Engineer: The target is a YcgL domain-containing protein from Massilia: MLREIIELFVEPSRKARYLYLSEKSKRRPQLLDELLHDARDLRADRSRALDPTLSDPDQVLALMRQHGAGKTCHVFGRSSFDGEHADLRAALAEAVGRMREVIVYAREARVAFVEEHDGRQFILSMK

The starting design is a 63-residue minibinder: MSEEERYRGSPRYERKRELKRAFHQLIRQIEKFIEEHGGPDAEAAEAPLRKLTALYRLILAAI

Here is the predicted structure of the unmutated complex.
Amino acid sequence: MLREIIELFVEPSRKARYLYLSEKSKRRPQLLDELLHDARDLRADRSRALDPTLSDPDQVLALMRQHGAGKTCHVFGRSSFDGEHADLRAALAEAVGRMREVIVYAREARVAFVEEHDGRQFILSMK
Amino acid sequence: MSEEERYRGSPRYERKRELKRAFHQLIRQIEKFIEEHGGPDAEAAEAPLRKLTALYRLILAAI
């Protein structure tokens, strides 16, 4: 759920903006574009930038598993799984290294993978 | 605070934006070709494509 992701991982000073956008379904495309164009509004203390040379979805999967991710996820963004509950491995295989704006969220573990417009990659977690 | 926000309209900023747009277009055209015409070997292009985008990220970080 996008609201939960906003509450957990967006910078406090920007959170009200994104929560506003999340309340109207017609603003969902704008919300995702603003959040994922460069991912600058993510909380620094809950986001870990991945090595720019990372290209293997299985490495991302292993990182998410280390944070407690199970077999399933919720996907948001430019993905065939957008808005769906999906298989985590399948969602990452599509998302990693495609320079799409996408969030792959393992809700049970409160851990996410984000790839923003320019292909920068992040793990979001509750550390 | 990022100084780049102050210079959003600068020639360097605009040239970098053009580079990003061109690379995105290339990646999407490759993906479209693979989807439409790749046949049984389409999967073989996925890892090389991810490596291409990784190299792009390195270039982008350097400029």

Where do they meet?

Analyst: Binder helices 2 and 3 lie against target loops around P52 to S55, V96 to R100, and H117 to D118. There the target offers exposed backbone, hydrophobic M99, basic R98 and R100, and acidic D118. All structures and outcomes are computed, not measured, with each mutation's effect inferred from how a prediction model rates the interface.

Engineer: Call the best design so far the parent. What comes of I27V in helix 2 with P40E in helix 3?

Analyst: The modelled interface improves, and this becomes the parent. Binder I27 grazes target R98, while the smaller valine grazes both R98 and M99. Position 40 has no lasting target contact either way. Such small differences don't explain the gain.

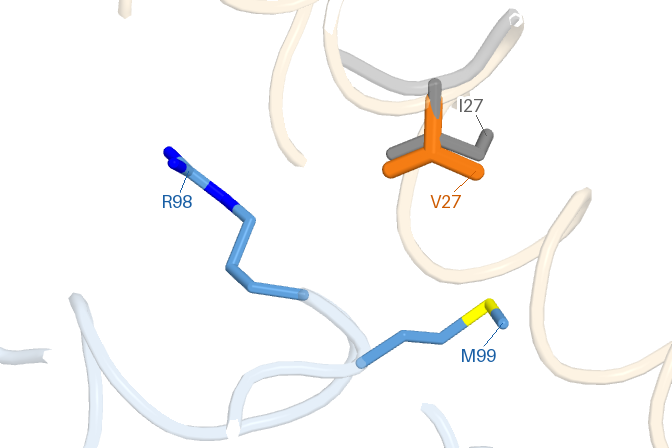
I27V beside target R98 and M99, with the old side chain gray, the new one orange and target residues blue. Each close-up shows one of several predicted models, with close polar atoms joined by dashes; the text counts only contacts that most of the models share.

Engineer: What about E31D in helix 2 with A54G in helix 3?

Analyst: The pair is predicted to be harmless but no better, so the parent stays. Aspartate keeps the glutamate's salt bridges to target R98 and R100 and adds one to R78. Glycine gives up alanine's packing against target T53 and only brushes P52. A gain and a loss may be cancelling.

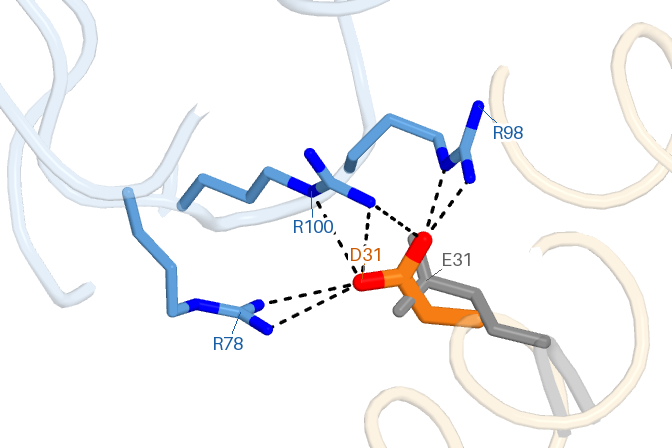
E31D with target R78, R98 and R100.

Engineer: And E31K with L49A in helix 3?

Analyst: The modelled interface deteriorates sharply. In the parent, E31 pairs with target R98 and R100, and binder L49 rests against that same R98. The variant cannot be placed reliably. Lysine probably repels the arginines while alanine removes packing, but their effects can't be separated.

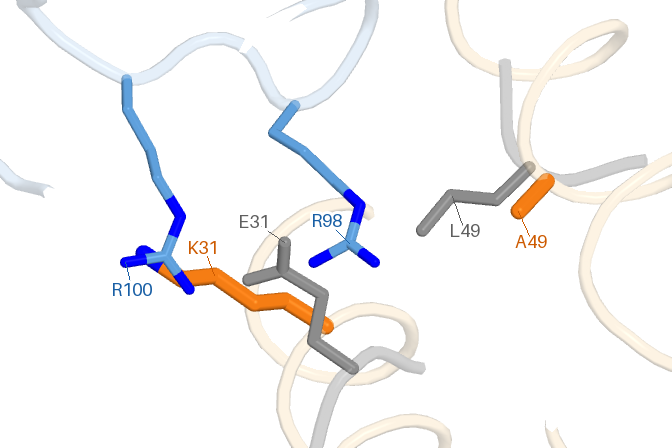
E31K and L49A laid onto the parent's pose, near target R98 and R100.

Engineer: How does the binder's T53R, in helix 3, fare?

Analyst: On this parent it is predicted to be very harmful. The threonine hydrogen-bonds to the backbone of target G97 and lies against G97 and M99. With arginine, no dependable binding arrangement emerges, so there are no new contacts to explain the drop.

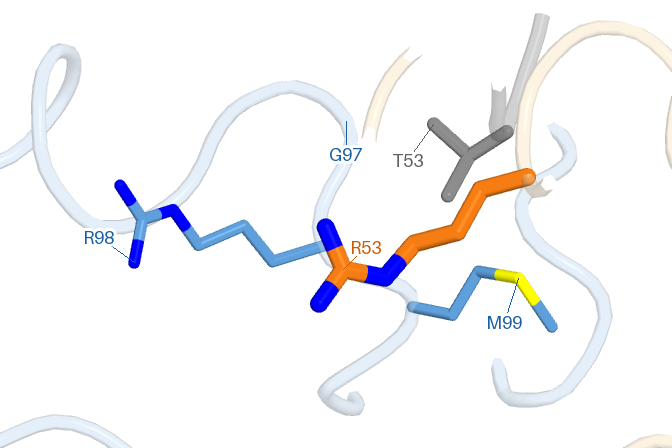
T53R with target G97, R98 and M99.

Engineer: What about F23Y in helix 2 with R50L in helix 3?

Analyst: A large deterioration is predicted. Binder F23 sits against target M99, while binder R50 lies along target S55, P57 and V96 and hydrogen-bonds to the backbone of A93 and V96. Leucine's side chain cannot make those bonds, and tyrosine brings a hydroxyl to a nonpolar contact. Either might explain why the variant's placement is uncertain.

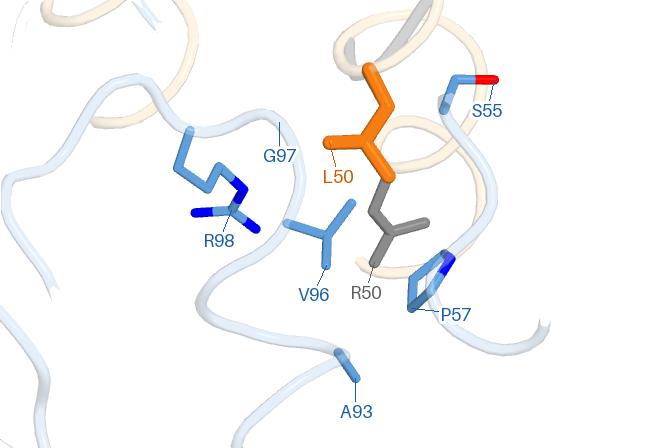
R50L laid onto the parent's pose, near target S55, P57, A93 and V96.

Engineer: What does E31D do alone?

Analyst: It is predicted to be helpful and is carried forward. The shorter acid trades packing against target R98 for an added salt bridge to R78, still pairing with R98 and R100. Binder H24 and Y56 also gain hydrogen bonds to target D118. This suggests that A54G offset the benefit earlier.

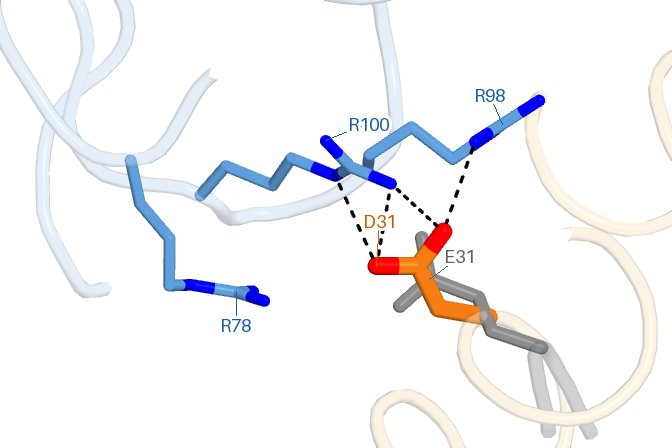
E31D among target R78, R98 and R100.

Engineer: And K51S with L60S, both in helix 3?

Analyst: The modelled interface deteriorates greatly. Position 51 skims target S55 before and after, but serine at 60 loses the leucine's packing against target D118. The hydrogen bonds from binder H24 and Y56 to that aspartate vanish too, making L60S the likelier cause.

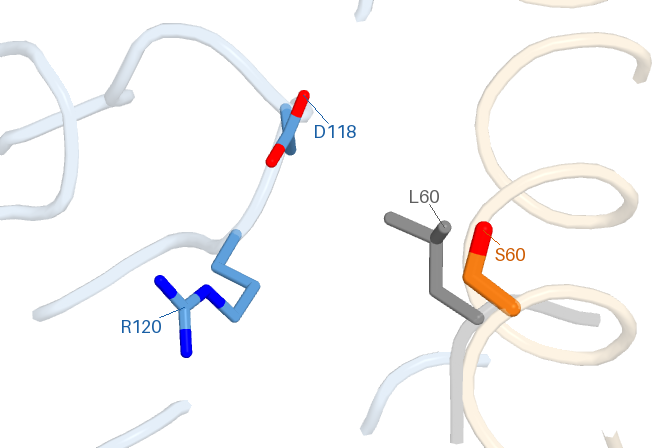
L60S with target D118 and R120.

Engineer: What happens with E46M, R50P and T53V, all in helix 3?

Analyst: Together they are predicted to be very harmful. Methionine drops the salt bridge to target R98, proline loses the hydrogen bonds to target A93 and V96, and valine loses the one to target G97. Some packing survives, but apparently not enough to compensate. Proline may also strain the helix.

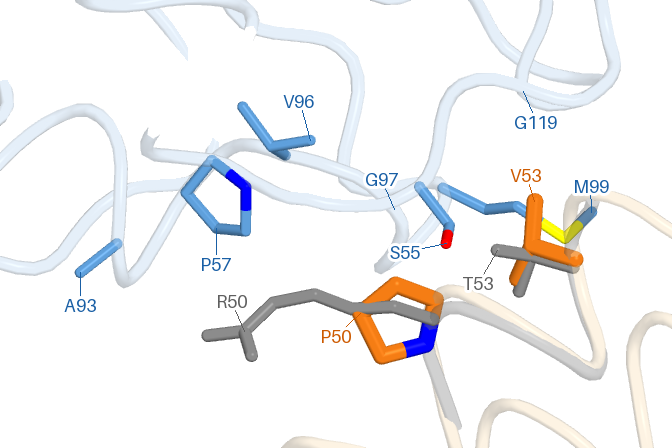
R50P and T53V with target S55, A93, V96, G97 and M99.

Engineer: How about I34W in helix 2, with Y56R and R57T in helix 3?

Analyst: The modelled interface deteriorates badly, leaving no trustworthy placement. In the parent, I34 touches target R98, binder Y56 contacts target M99 and D118, and binder R57 hydrogen-bonds to the backbone of target P52, L54 and G119. Threonine is probably too short to do that, though all three mutations could contribute.

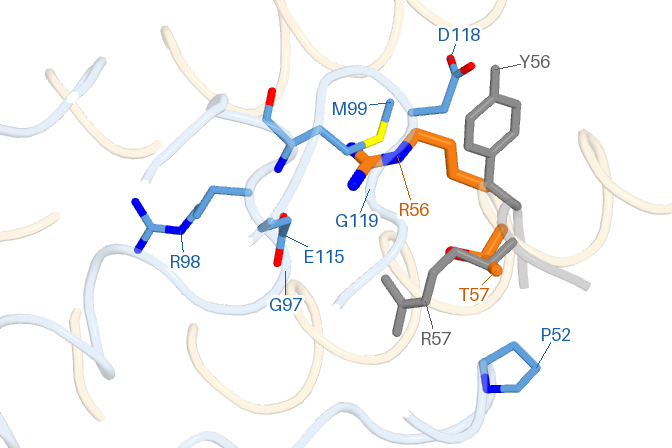
R57T and Y56R laid onto the parent's pose, near target P52, M99, D118 and G119.

Engineer: And E46A, P48L and T53R, in helix 3?

Analyst: This round is predicted to be helpful and gives the new parent. Where threonine bonded to target G97, binder R53 hydrogen-bonds to the backbone of target P52, L54 and G119. Binder R57, which held those bonds, now forms a salt bridge with target D118. Alanine at 46 gives up the bridge to target R98, and position 48 stays off the interface.

Since T53R alone was very harmful, context evidently matters. Removing the proline may let the helix seat the arginine, but E46A or the inherited D31 could also be responsible.

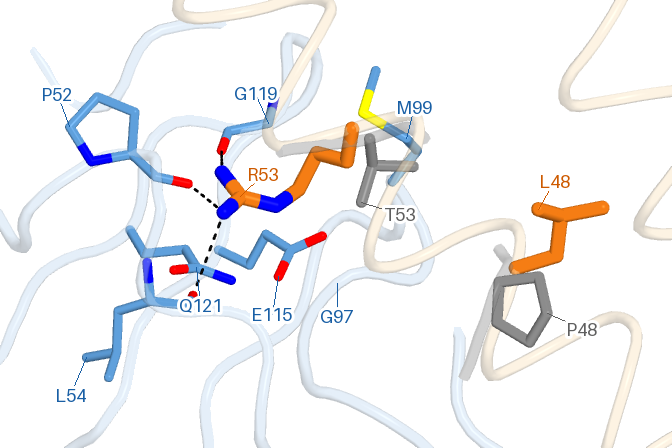
T53R and P48L with target P52, L54, G97, M99, G119 and Q121.

Engineer: What about K20R in helix 2, with R53Y and R57I?

Analyst: Severe harm is predicted, and the binder finds no convincing position. Arginine at 20 could in principle keep the lysine's salt bridge to target D118. Tyrosine and isoleucine, however, probably cannot reproduce the two arginines' bonds to target P52, L54, D118 and G119.

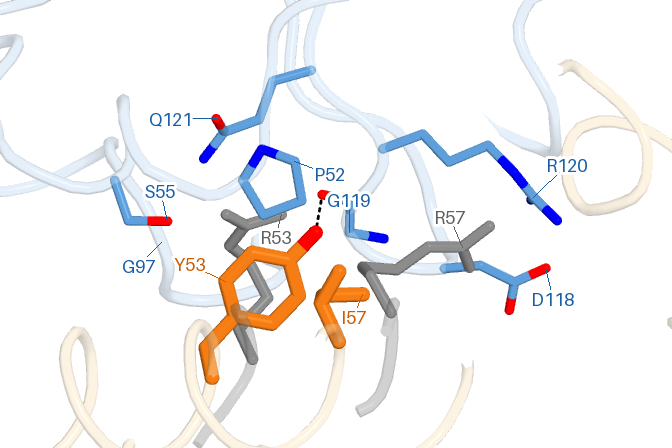
R53Y and R57I with target P52, D118, G119 and Q121.

Engineer: And A54K, R57S and L58E, along helix 3?

Analyst: The modelled interface deteriorates steeply. Lysine keeps the alanine's contact with target T53, but glutamate at 58 loses the leucine's. Serine at 57 only brushes target P52 and forfeits the salt bridge and hydrogen bond to target D118. The losses at 57 and 58 are the plausible causes.

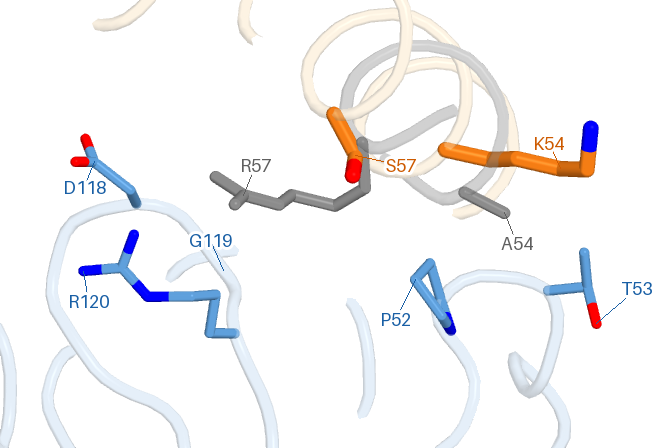
R57S and A54K with target P52, T53 and D118.

Engineer: How does R50L do with L60K?

Analyst: The pair is predicted to be very harmful. Lysine turns a glancing contact with target D118 into a salt bridge, but binder K20 and H24 lose their bonds to that residue. Leucine at 50 still lies against target S55 and P57, without the backbone bonds to A93 and V96. Packing alone may be insufficient there.

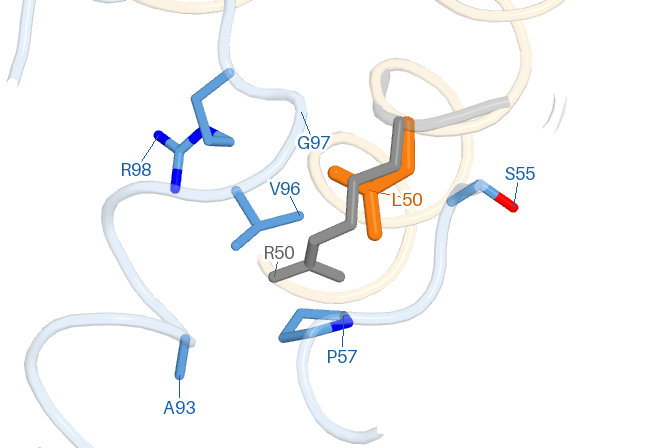
R50L with target S55, P57, A93 and V96.

Engineer: What about F23L with R50E?

Analyst: The modelled interface deteriorates heavily, with no reliable fit. Glutamate cannot donate the arginine's hydrogen bonds to the target backbone, and leucine may cover target M99 less well than the aromatic ring.

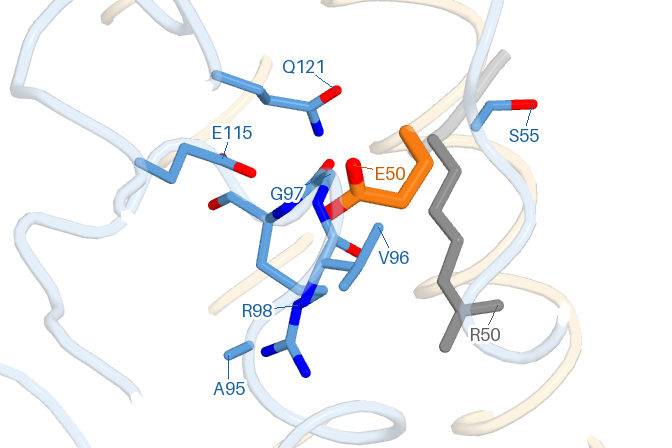
R50E laid onto the parent's pose, near target S55, V96, G97 and R98.

Engineer: And S2T in the opening loop, with E14Q and I30V in helix 2?

Analyst: These are predicted to be harmless, with no real gain, so the parent is kept. None of the three positions holds a contact with the target before or after, which probably explains the tolerance.

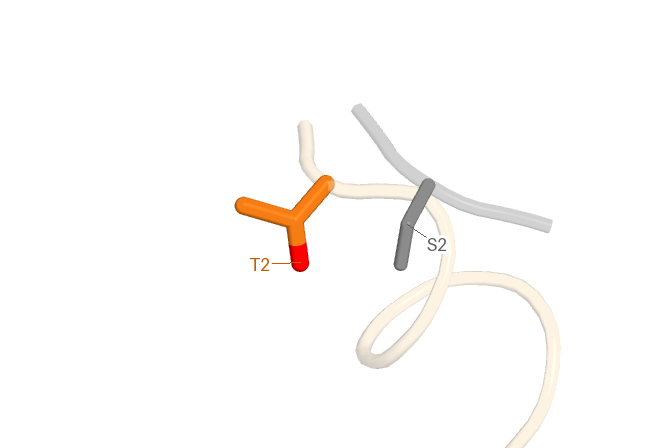
S2T, with the parent laid onto the new pose and no target residue close enough to draw.

Engineer: What does R50D with A54N do?

Analyst: Great harm is predicted, and the binding position becomes uncertain. Short, acidic aspartate is unlikely to replace arginine against the backbone of target A93 and V96. Asparagine also puts a larger polar group where alanine meets target T53.

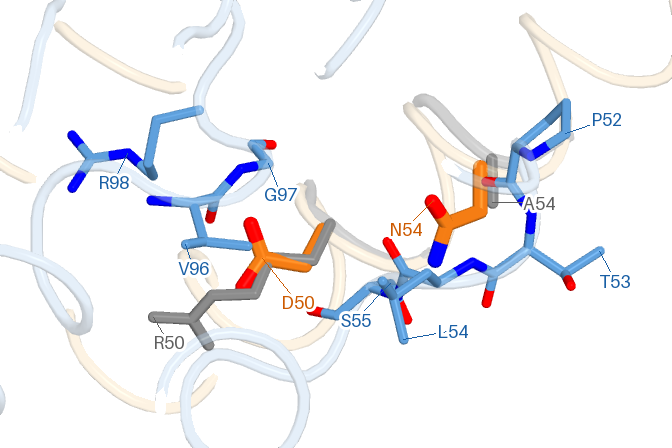
R50D and A54N laid onto the parent's pose, near target T53, S55 and V96.

Engineer: Which design is best overall?

Analyst: The one carrying I27V, E31D, P40E, E46A, P48L and T53R. Its interface is confidently modelled and predicted to be far better than the starting one: MSEEERYRGSPRYERKRELKRAFHQLVRQIDKFIEEHGGEDAEAAAALLRKLRALYRLILAAI

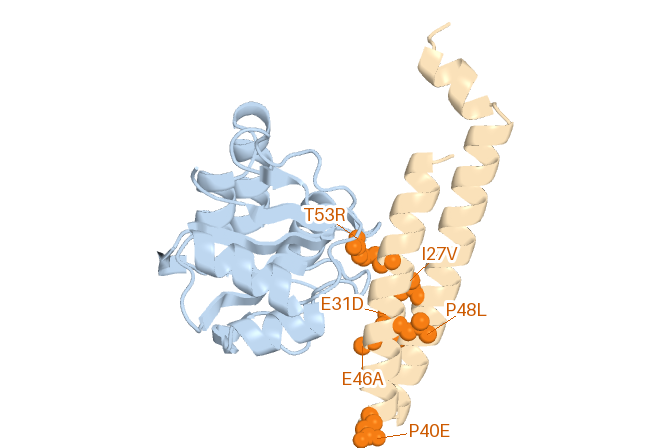
The final complex, with the target pale blue, the binder pale orange and side chains that differ from the start as orange spheres.

Engineer: So what does this target want from a binder?

Analyst: The predictions favor long hydrogen-bond donors on helix 3 that reach the target's backbone: binder R50 for target A93 and V96, and binder R53 for target P52, L54 and G119. The latter is favored only in the design that also has D31, A46 and L48. Every variant replacing R50 or R57 fares far worse, although each carries other mutations.

They also favor matched charges, with aspartate at 31 facing target R98, and binder K20 and R57 pairing with target D118, supported by hydrogen bonds from binder H24 and Y56. Nonpolar packing completes the site: binder F23, V27 and Y56 on target M99, binder L49 on target R98, and binder A54 and L58 on target T53.

Mostly from combined mutations, the predictions argue against a positive charge at 31, nonpolar or acidic residues at 50, glycine at 54, shorter side chains at 57, and serine or lysine in place of L60.